# Designing a Minibinder Against an Archaeal Prefoldin Subunit

The target is prefoldin subunit alpha from Candidatus Helarchaeota archaeon, and the binder is a 90-residue minibinder.

Target sequence: MNQMPQSARDRINLLISASKEYEAQAEQIQMQLELIGQSMAATRITGETIEQLKDLQDGQEILLPLGNLAFIKAKIMDSSNVIVNVGASINIEKPNDKAKEDIDKRLEELTKSQMQLRQALQQIIQKVQQIRNEIEKVATAMQQGQQPPAVGS

Starting binder sequence: MSRKERLIRKFRRRLRGELENFRQNVLGGGMNSEARIRRMAESQYQQFLQMAFLFMGDFSEEEIAEFLEELREIFEDFLRELLEEVRRRR

The two are predicted to dock like this:
């Protein structure tokens, strides 16, 4: 009498609904992790490029790709300063060392965000597994409650 | 070792480091779509090449072609191994 079949079905349905909500959150976090990973790679490349500029001089020839399959030759106008985005489409010209500091700080912020999202993802995965285990427990109890007691012979 | 050889060696080392970072992001983020993994990997590889070309203004066409062939081989081997690892974790 304490676990009627209908009450067990209602509980399973609530657990399934909760699991689906957590699974949707996990998918959103996975998408965010993909975007952060791409941003981190681009940010590292930017920092490495700024560091490599120390090996160039004003007027030195470089290759600029024109989309795919083509290049033009260009000369560096200023190998000592870069124009960096500091947020919200605002670009500021800075000496290479100061720009590198900004890029490194941005990379640190991205790394912290990545770590936080990975931790949140793991917690959600664990919660989904807990919900799936509970569904199995309730389903098993329903099956056992439906079996005739005479099997004990 | 010449300046060009040192630069090529540096770019190889940096590519391998970026590929390892990409591997960690794929596995740590639980990515399991092979098509998406291929697209993201190719996009990051092309960004790396654009950076490398900036410093190759005095390279000959033959030197650039050899460099590109070598890097593409490294990238394709890495991607093959990564996708096999993703399959094993399914």
């Amino acid at each position: 009498m304490n676990q009627m079949p209908q009450s067990a079905r209602d509980r399973i349905n609530l657990l399934i609904s909760a699991s689906k909500e957590y699974e949707a959150q996990a998918e959103q976090i996975q998408m965010q992790l993909e975007l952060i990973g791409q941003s981190m790679a681009a940010t590292r490349i930017t920092g490495e490029t700024i560091e490599q500029l120390k090996d160039l001089q004003d007027g030195q020839e470089i290759l600029l790709p024109l989309g795919n399959l083509a290049f033009i030759k260009a000369k560096i106008m200023d190998s000592s300063n870069v124009i960096v985005n500091v947020g919200a489409s605002i670009n500021i010209e800075k000496p290479n060392d100061k720009a590198k500091e900004d890029i490194d700080k941005r990379l640190e912020e991205l790394t912290k965000s990545q770590m936080q999202l990975r931790q949140a993802l793991q917690q959600i995965i664990q919660k989904v597994q807990q919900i799936r285990n509970e569904i199995e427990k309730v389903a098993t109890a329903m099956q056992q409650g439906q079996q005739p007691p005479a099997v004990g012979s | 070792m010449s300046r060009k050889e040192r630069l090529i060696r540096k770019f190889r080392r940096r590519l391998r480091g970026e590929l390892e970072n990409f591997r960690q992001n794929v596995l740590g983020g639980g990515m399991n779509s092979e098509a998406r993994i291929r697209r993201m990997a190719e996009s990051q590889y092309q960004q790396f090449l654009q950076m490398a070309f900036l410093f190759m203004g005095d390279f000959s066409e033959e030197e650039i072609a050899e460099f590109l062939e070598e890097l593409r081989e490294i990238f394709e081997d890495f991607l093959r191994e990564l996708l096999e690892e993703v399959r094993r974790r399914r």

Structures and effects alike come from a prediction model's view of the interface, and no experiment has confirmed any of them.

## 1. L54I

The first mutant changed one residue in the binder's helix 2, L54I. Predicted affinity increased, and I54 joined the incumbent.

L54 had packed on the target's I62, in a strand. I54 kept that contact, added P65, and came with a backbone-to-backbone H-bond to L63. Nearby, the binder's Q50 also gained contacts with P65, G67 and F71. Both side chains are greasy and similar in size, so the gain probably reflects a better fit of isoleucine's branched shape against this hydrophobic patch.

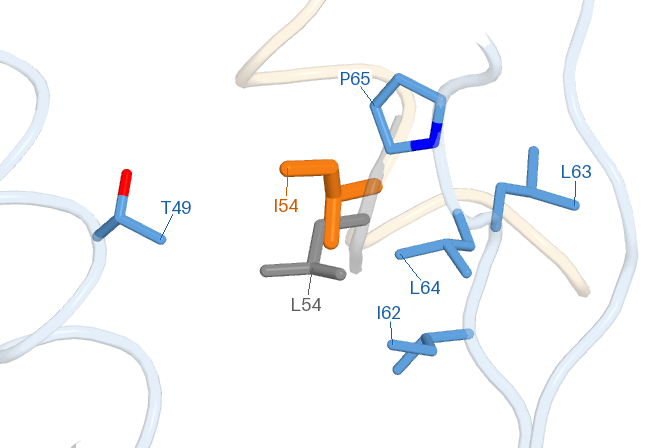
Close-up of L54I, with the old side chain in gray, the new one in orange and target residues T49, I62, L63, L64 and P65 in blue. Here and below, any dashes link polar atoms that lie close in one sampled model; the text follows the consensus of the predictions, so the two can differ.

## 2. N21Y and R36N

This mutant paired N21Y in helix 1 with R36N in helix 2. Predicted affinity was essentially unchanged, so the incumbent stayed as it was.

N21 had packed on the target's R44, and Y21 did the same. R36 had formed a salt bridge with the target's E34, which N36 replaced with an H-bond. Asparagine is uncharged but still polar, which may be why the swap cost so little. Q50 also lost its packing on P65 and F71, with no visible penalty overall.

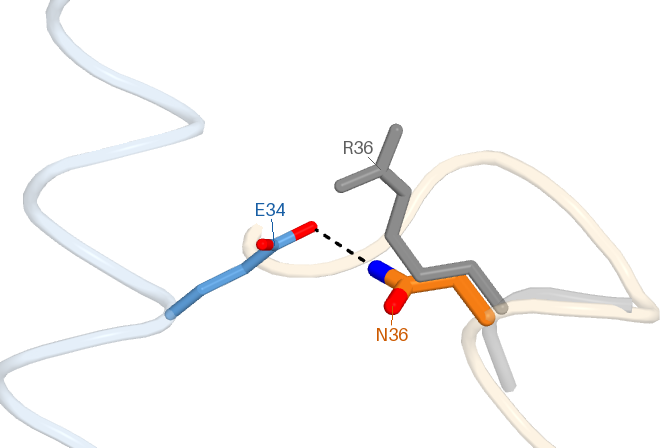
Close-up of R36N beside target residue E34.

## 3. K10N and E18R

Both mutations here were in helix 1: K10N and E18R. Predicted affinity decreased sharply, and neither was kept.

Position 10 touched the target's Q52 and D55 only lightly before and after. Position 18 changed more. E18 had packed on R44 and formed a salt bridge with it, whereas R18 packed on I45 and its side chain made an H-bond to the backbone of A41. A likely contributor is charge: E18R put a positive side chain where a negative one had paired with the target's arginine. K10N also removed a positive charge near D55, so the blame can't be assigned to one mutation.

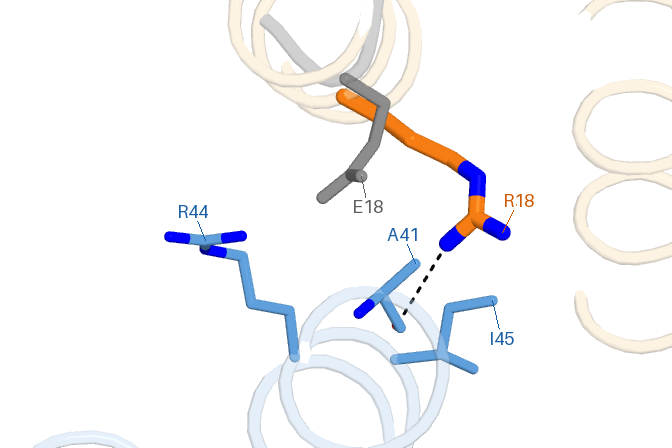
Close-up of E18R with target residues A41, R44 and I45.

## 4. E18L and I54P

The next mutant combined E18L in helix 1 with I54P in helix 2. Predicted affinity decreased sharply again, leaving the incumbent in place.

L18 gave up the salt bridge with R44 and packed on A41 and I45 instead. P54 kept the backbone H-bond with L63 but lost the side-chain packing on I62 and P65. Q50 let go of P65 and G67 as well. Proline is a poor fit within a helix and offers less greasy surface than isoleucine, so I54P is a plausible culprit, though E18L was changed at the same time.

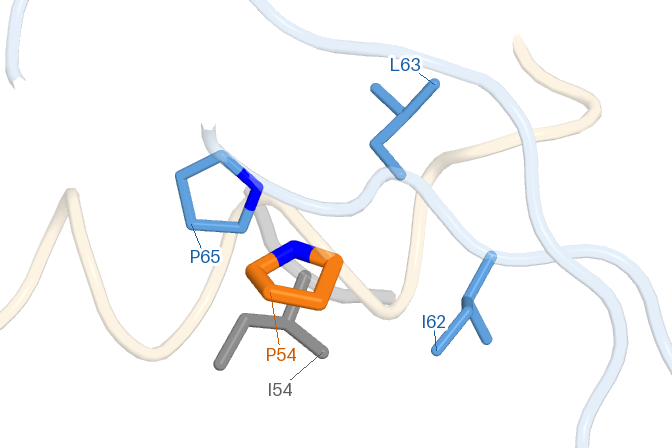
Close-up of I54P with target residues I62, L63 and P65.

## 5. N25Q and F55M

Here N25Q in helix 1 was joined by F55M in helix 2. The result was a large decrease in predicted affinity, and the incumbent was retained.

N25 had made H-bonds to the target's Q114 and R118. Q25, one carbon longer, lost both and packed on G37. F55 had packed on T49, Q52 and L56, and M55 kept only the last two. Lost H-bonds and a lost aromatic ring could each have contributed, and the pair doesn't separate them.

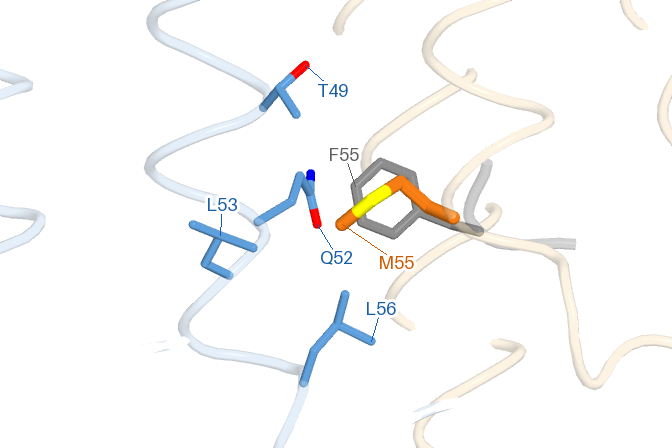
Close-up of F55M with target residues T49, Q52, L53 and L56.

## 6. K10L and N21D

This mutant carried K10L and N21D, both in helix 1. Predicted affinity decreased, and the incumbent did not change.

On paper, the contacts looked better. L10 packed on Q52, which K10 had only grazed, and D21 kept its packing on R44 while adding a salt bridge. Against that, the neighboring N25 lost its H-bond to R118. Replacing lysine also removed a positive charge near D55, which may have hurt, but the contacts don't fully explain the drop.

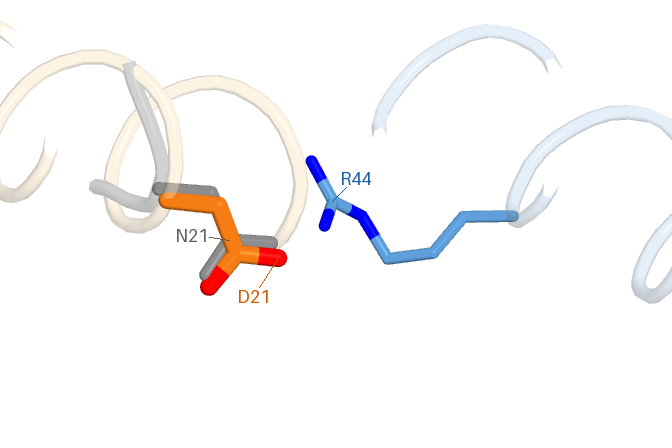
Close-up of N21D beside target residue R44.

## 7. M31F and I54P

M31F, in the loop between the helices, was tested together with I54P in helix 2. Predicted affinity decreased by a large margin, so the incumbent kept M31 and I54.

F31 packed on the target's E34 just as M31 had. P54, by contrast, was left with only faint contact with I62 and L63, losing both its packing and its backbone H-bond. Q50 lost P65 and G67 too. With contact at position 31 preserved, the proline looks like the likelier cause, for the same reasons of helix disruption and lost greasy surface.

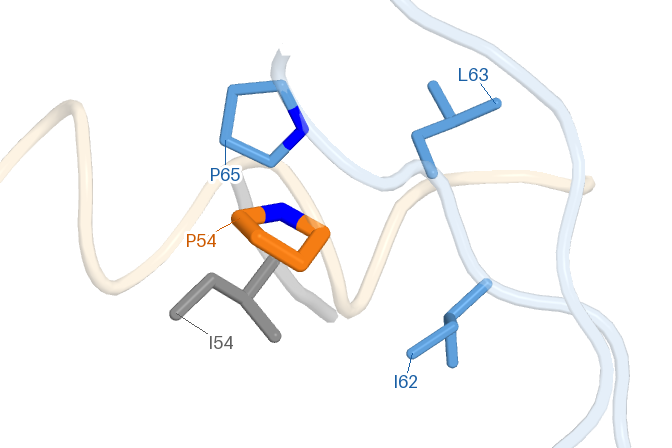
Close-up of I54P, from the mutant with M31F, with target residues I62, L63 and P65.

## 8. Q24E

A single mutation in helix 1, Q24E, was next. Predicted affinity stayed about level, and the incumbent kept Q24.

The backbone at position 24 made an H-bond to the target's R118 both before and after. E24 added a salt bridge to the same arginine, a sensible match of opposite charges. Why this brought no predicted gain isn't clear from the contacts; perhaps the existing H-bond already supplied most of what this spot offers.

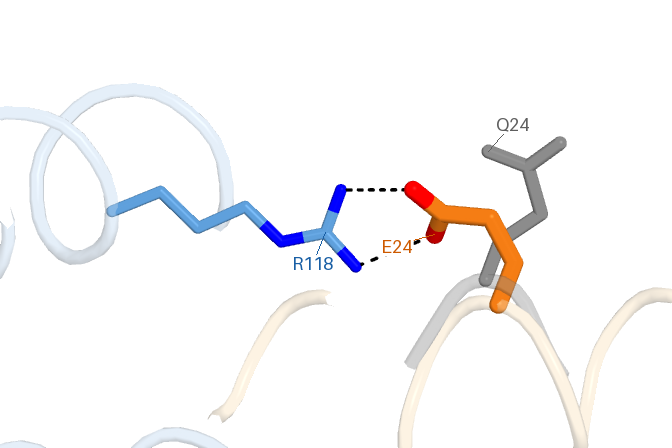
Close-up of Q24E beside target residue R118.

## 9. R14A and F55Y

This mutant joined R14A in helix 1 with F55Y in helix 2. Predicted affinity decreased sharply, and both original residues stayed in the incumbent.

R14 had packed on the target's E48 and formed a salt bridge with it; A14, small and uncharged, barely reached it. Y55 kept its packing on Q52 and L56, but its packing on T49 gave way to a side-chain H-bond to T49's backbone. Losing the charge pair probably hurt. Tyrosine's added polarity may have been unwelcome too, but the two effects can't be separated.

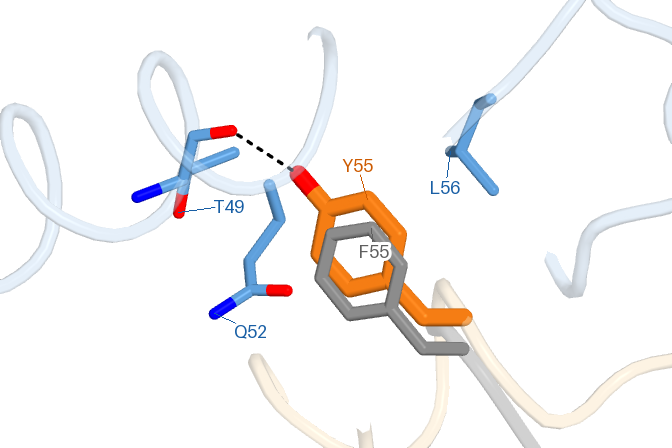
Close-up of F55Y with target residues T49, Q52 and L56.

## 10. M31R and R36Q

The loop mutation M31R was combined with R36Q in helix 2. Predicted affinity decreased, and the incumbent was unchanged.

M31 had packed on E34, but R31 did not, making only slight contact with Q30. R36 had packed on E34 and formed a salt bridge with it, and Q36 hardly reached it. Between them, the mutations stripped away most of the binder's hold on E34, which is a reasonable explanation for the drop.

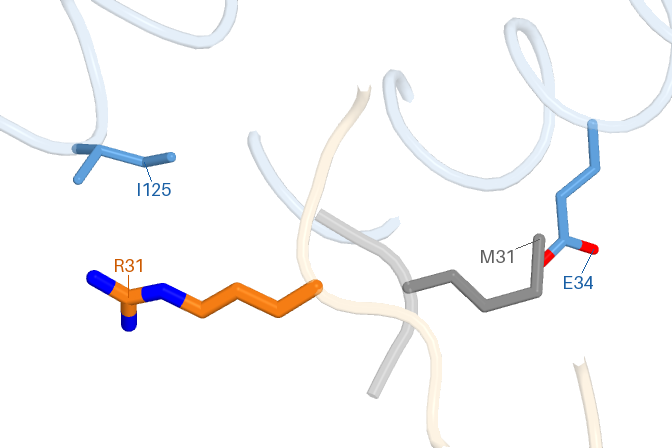
Close-up of M31R with target residues E34 and I125.

## 11. E18H and M40L

E18H in helix 1 was paired with M40L in helix 2. Predicted affinity increased, and both mutations entered the incumbent.

H18 gave up E18's salt bridge with R44 but still packed on that residue, and added packing on I45 and E48 plus an H-bond to E48. L40 had less contact than M40, losing E34 and only brushing Q38. Histidine may suit this mixed spot because it is both aromatic and polar. The contacts point toward E18H as the source of the gain, but the mutations were not tested apart.

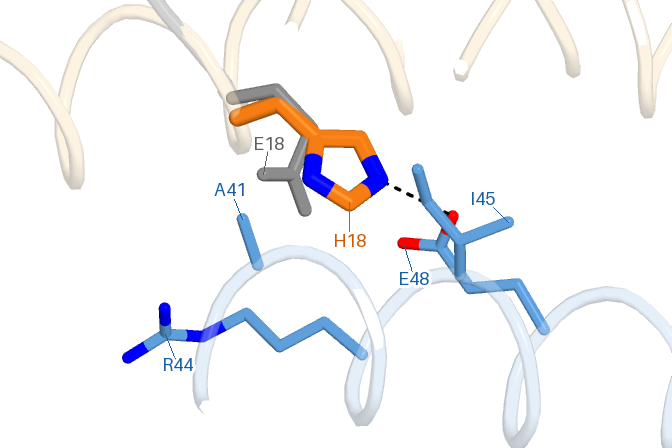
Close-up of E18H with target residues A41, R44, I45 and E48.

## 12. L7K and F48P

L7K sat near the start of helix 1, and F48P in helix 2. Predicted affinity decreased sharply, so the incumbent held.

L7 had packed on Q52, while K7 had no steady contact with the target. P48 actually packed on I45, which F48 had only touched. Elsewhere, K10 lost a salt bridge with D55, and Q44 and Q50 lost packing on A41 and P65. These scattered losses would fit a helix disturbed by proline, though L7K may also have contributed.

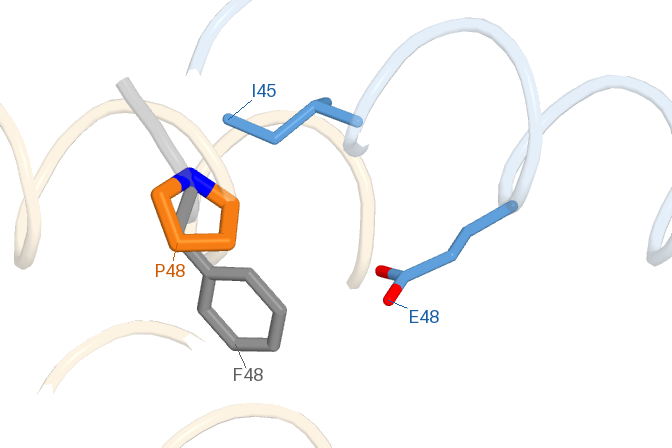
Close-up of F48P with target residues I45 and E48.

## 13. R36N and G57M

This mutant brought back R36N in helix 2, now with G57M in the loop that follows. Predicted affinity hardly moved, and the incumbent stayed put.

N36 lost the salt bridge with E34 and scarcely touched it. M57 packed on E61, I62, L63 and K73, where G57 had made little contact. A gain at one site may have offset a loss at the other, or neither may have mattered much.

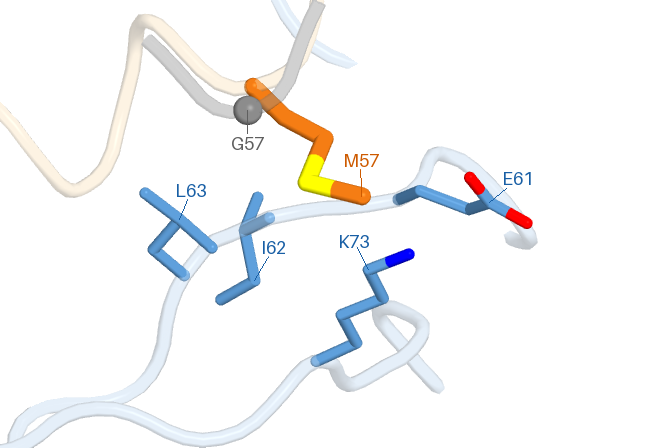
Close-up of G57M with target residues E61, I62, L63 and K73.

## 14. N21Y and F53M

N21Y in helix 1 returned alongside F53M in helix 2. Predicted affinity was about the same, and neither mutation was adopted.

Y21 packed on R44, as N21 had, and M53 packed on F71, as F53 had. With both contacts preserved, the flat result makes sense: methionine is greasy enough to stand in for phenylalanine here.

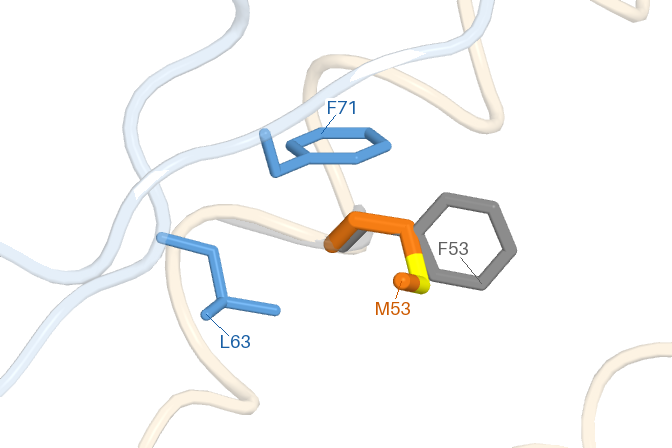
Close-up of F53M with target residues L63 and F71.

## 15. Q47L and M51H

Both mutations fell in helix 2: Q47L and M51H. Predicted affinity increased, and the incumbent took on both.

Q47 had only skimmed the target's A42 and I45, while L47 packed on them, a natural match of greasy surfaces. H51 kept M51's packing on I45, exchanged packing on T49 for an H-bond to it, and added packing on T46. Either change could have helped; the pair doesn't show how much each gave.

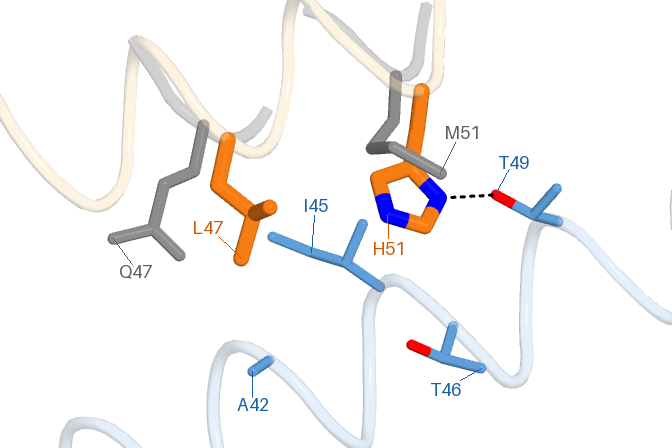
Close-up of M51H and Q47L with target residues A42, I45, T46 and T49.

## 16. R14H and H51N

The last mutant combined R14H in helix 1 with H51N in helix 2. Predicted affinity decreased, and the incumbent remained unchanged.

H14 still packed on E48 but lost R14's H-bond to Q52. N51 kept the H-bond to T49 and the packing on I45, but lost T46. Both new side chains are smaller than the ones they replaced, so reduced reach may explain the drop.

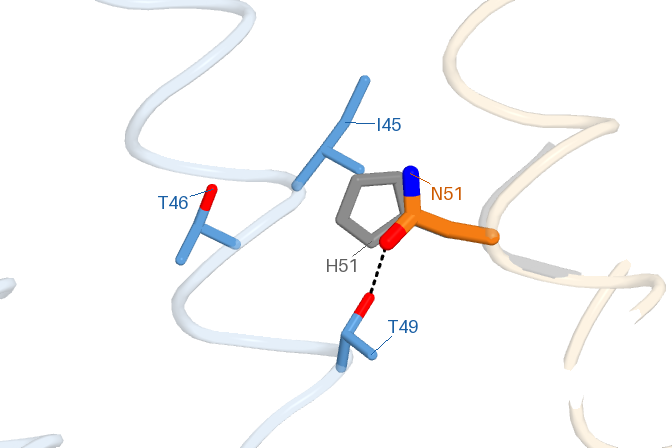
Close-up of H51N with target residues I45, T46 and T49.

## The final design

The best design overall was the incumbent from mutant 15, carrying E18H, M40L, Q47L, M51H and L54I. Its predicted affinity was far higher than the starting design's.

Final binder sequence: MSRKERLIRKFRRRLRGHLENFRQNVLGGGMNSEARIRRLAESQYQLFLQHAFIFMGDFSEEEIAEFLEELREIFEDFLRELLEEVRRRR

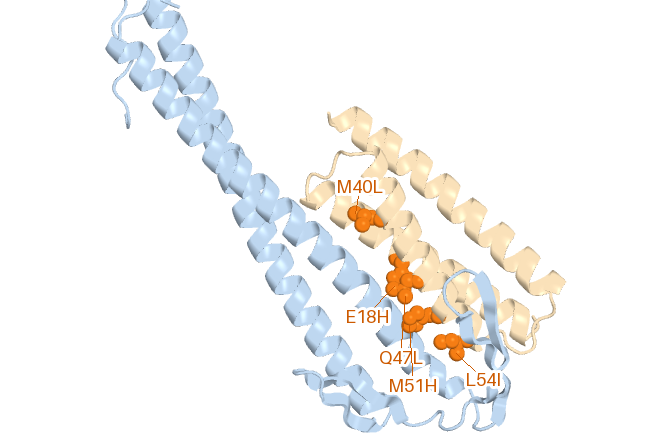
The whole final complex, with the target in pale blue, the binder in pale orange and the side chains that differ from the start as orange spheres.

## What this target wants from a binder

The predictions favor greasy side chains on helix 2 where it meets the target's hydrophobic patches. Isoleucine at 54 suits I62, and leucine at 47 appears to suit A42 and I45. Phenylalanine at 55 looks valuable against T49, Q52 and L56, since methionine and tyrosine each appeared in a sharply weaker pair. Position 53 seems more forgiving, provided something greasy covers F71.

Polar residues matter around the target's charged and polar helix surface. Arginine at 14 addresses E48 and Q52, and both replacements came with decreases. Asparagine at 25 reaches Q114 and R118. Histidine at 18 can engage R44 and E48 together, and histidine at 51 combines packing with an H-bond to T49, though both arrived in pairs. Lysine at 10 is probably worth keeping near D55.

Positions 21, 24 and 36 tolerated some changes, so they are less promising places to seek gains. What to avoid most is proline within helix 2: every mutant that had one was predicted to be far weaker, although each carried a second mutation. Placing arginine at 18, facing R44, also looks unwise. Finally, new contacts alone are no guarantee, because some mutants gained a salt bridge without any predicted benefit.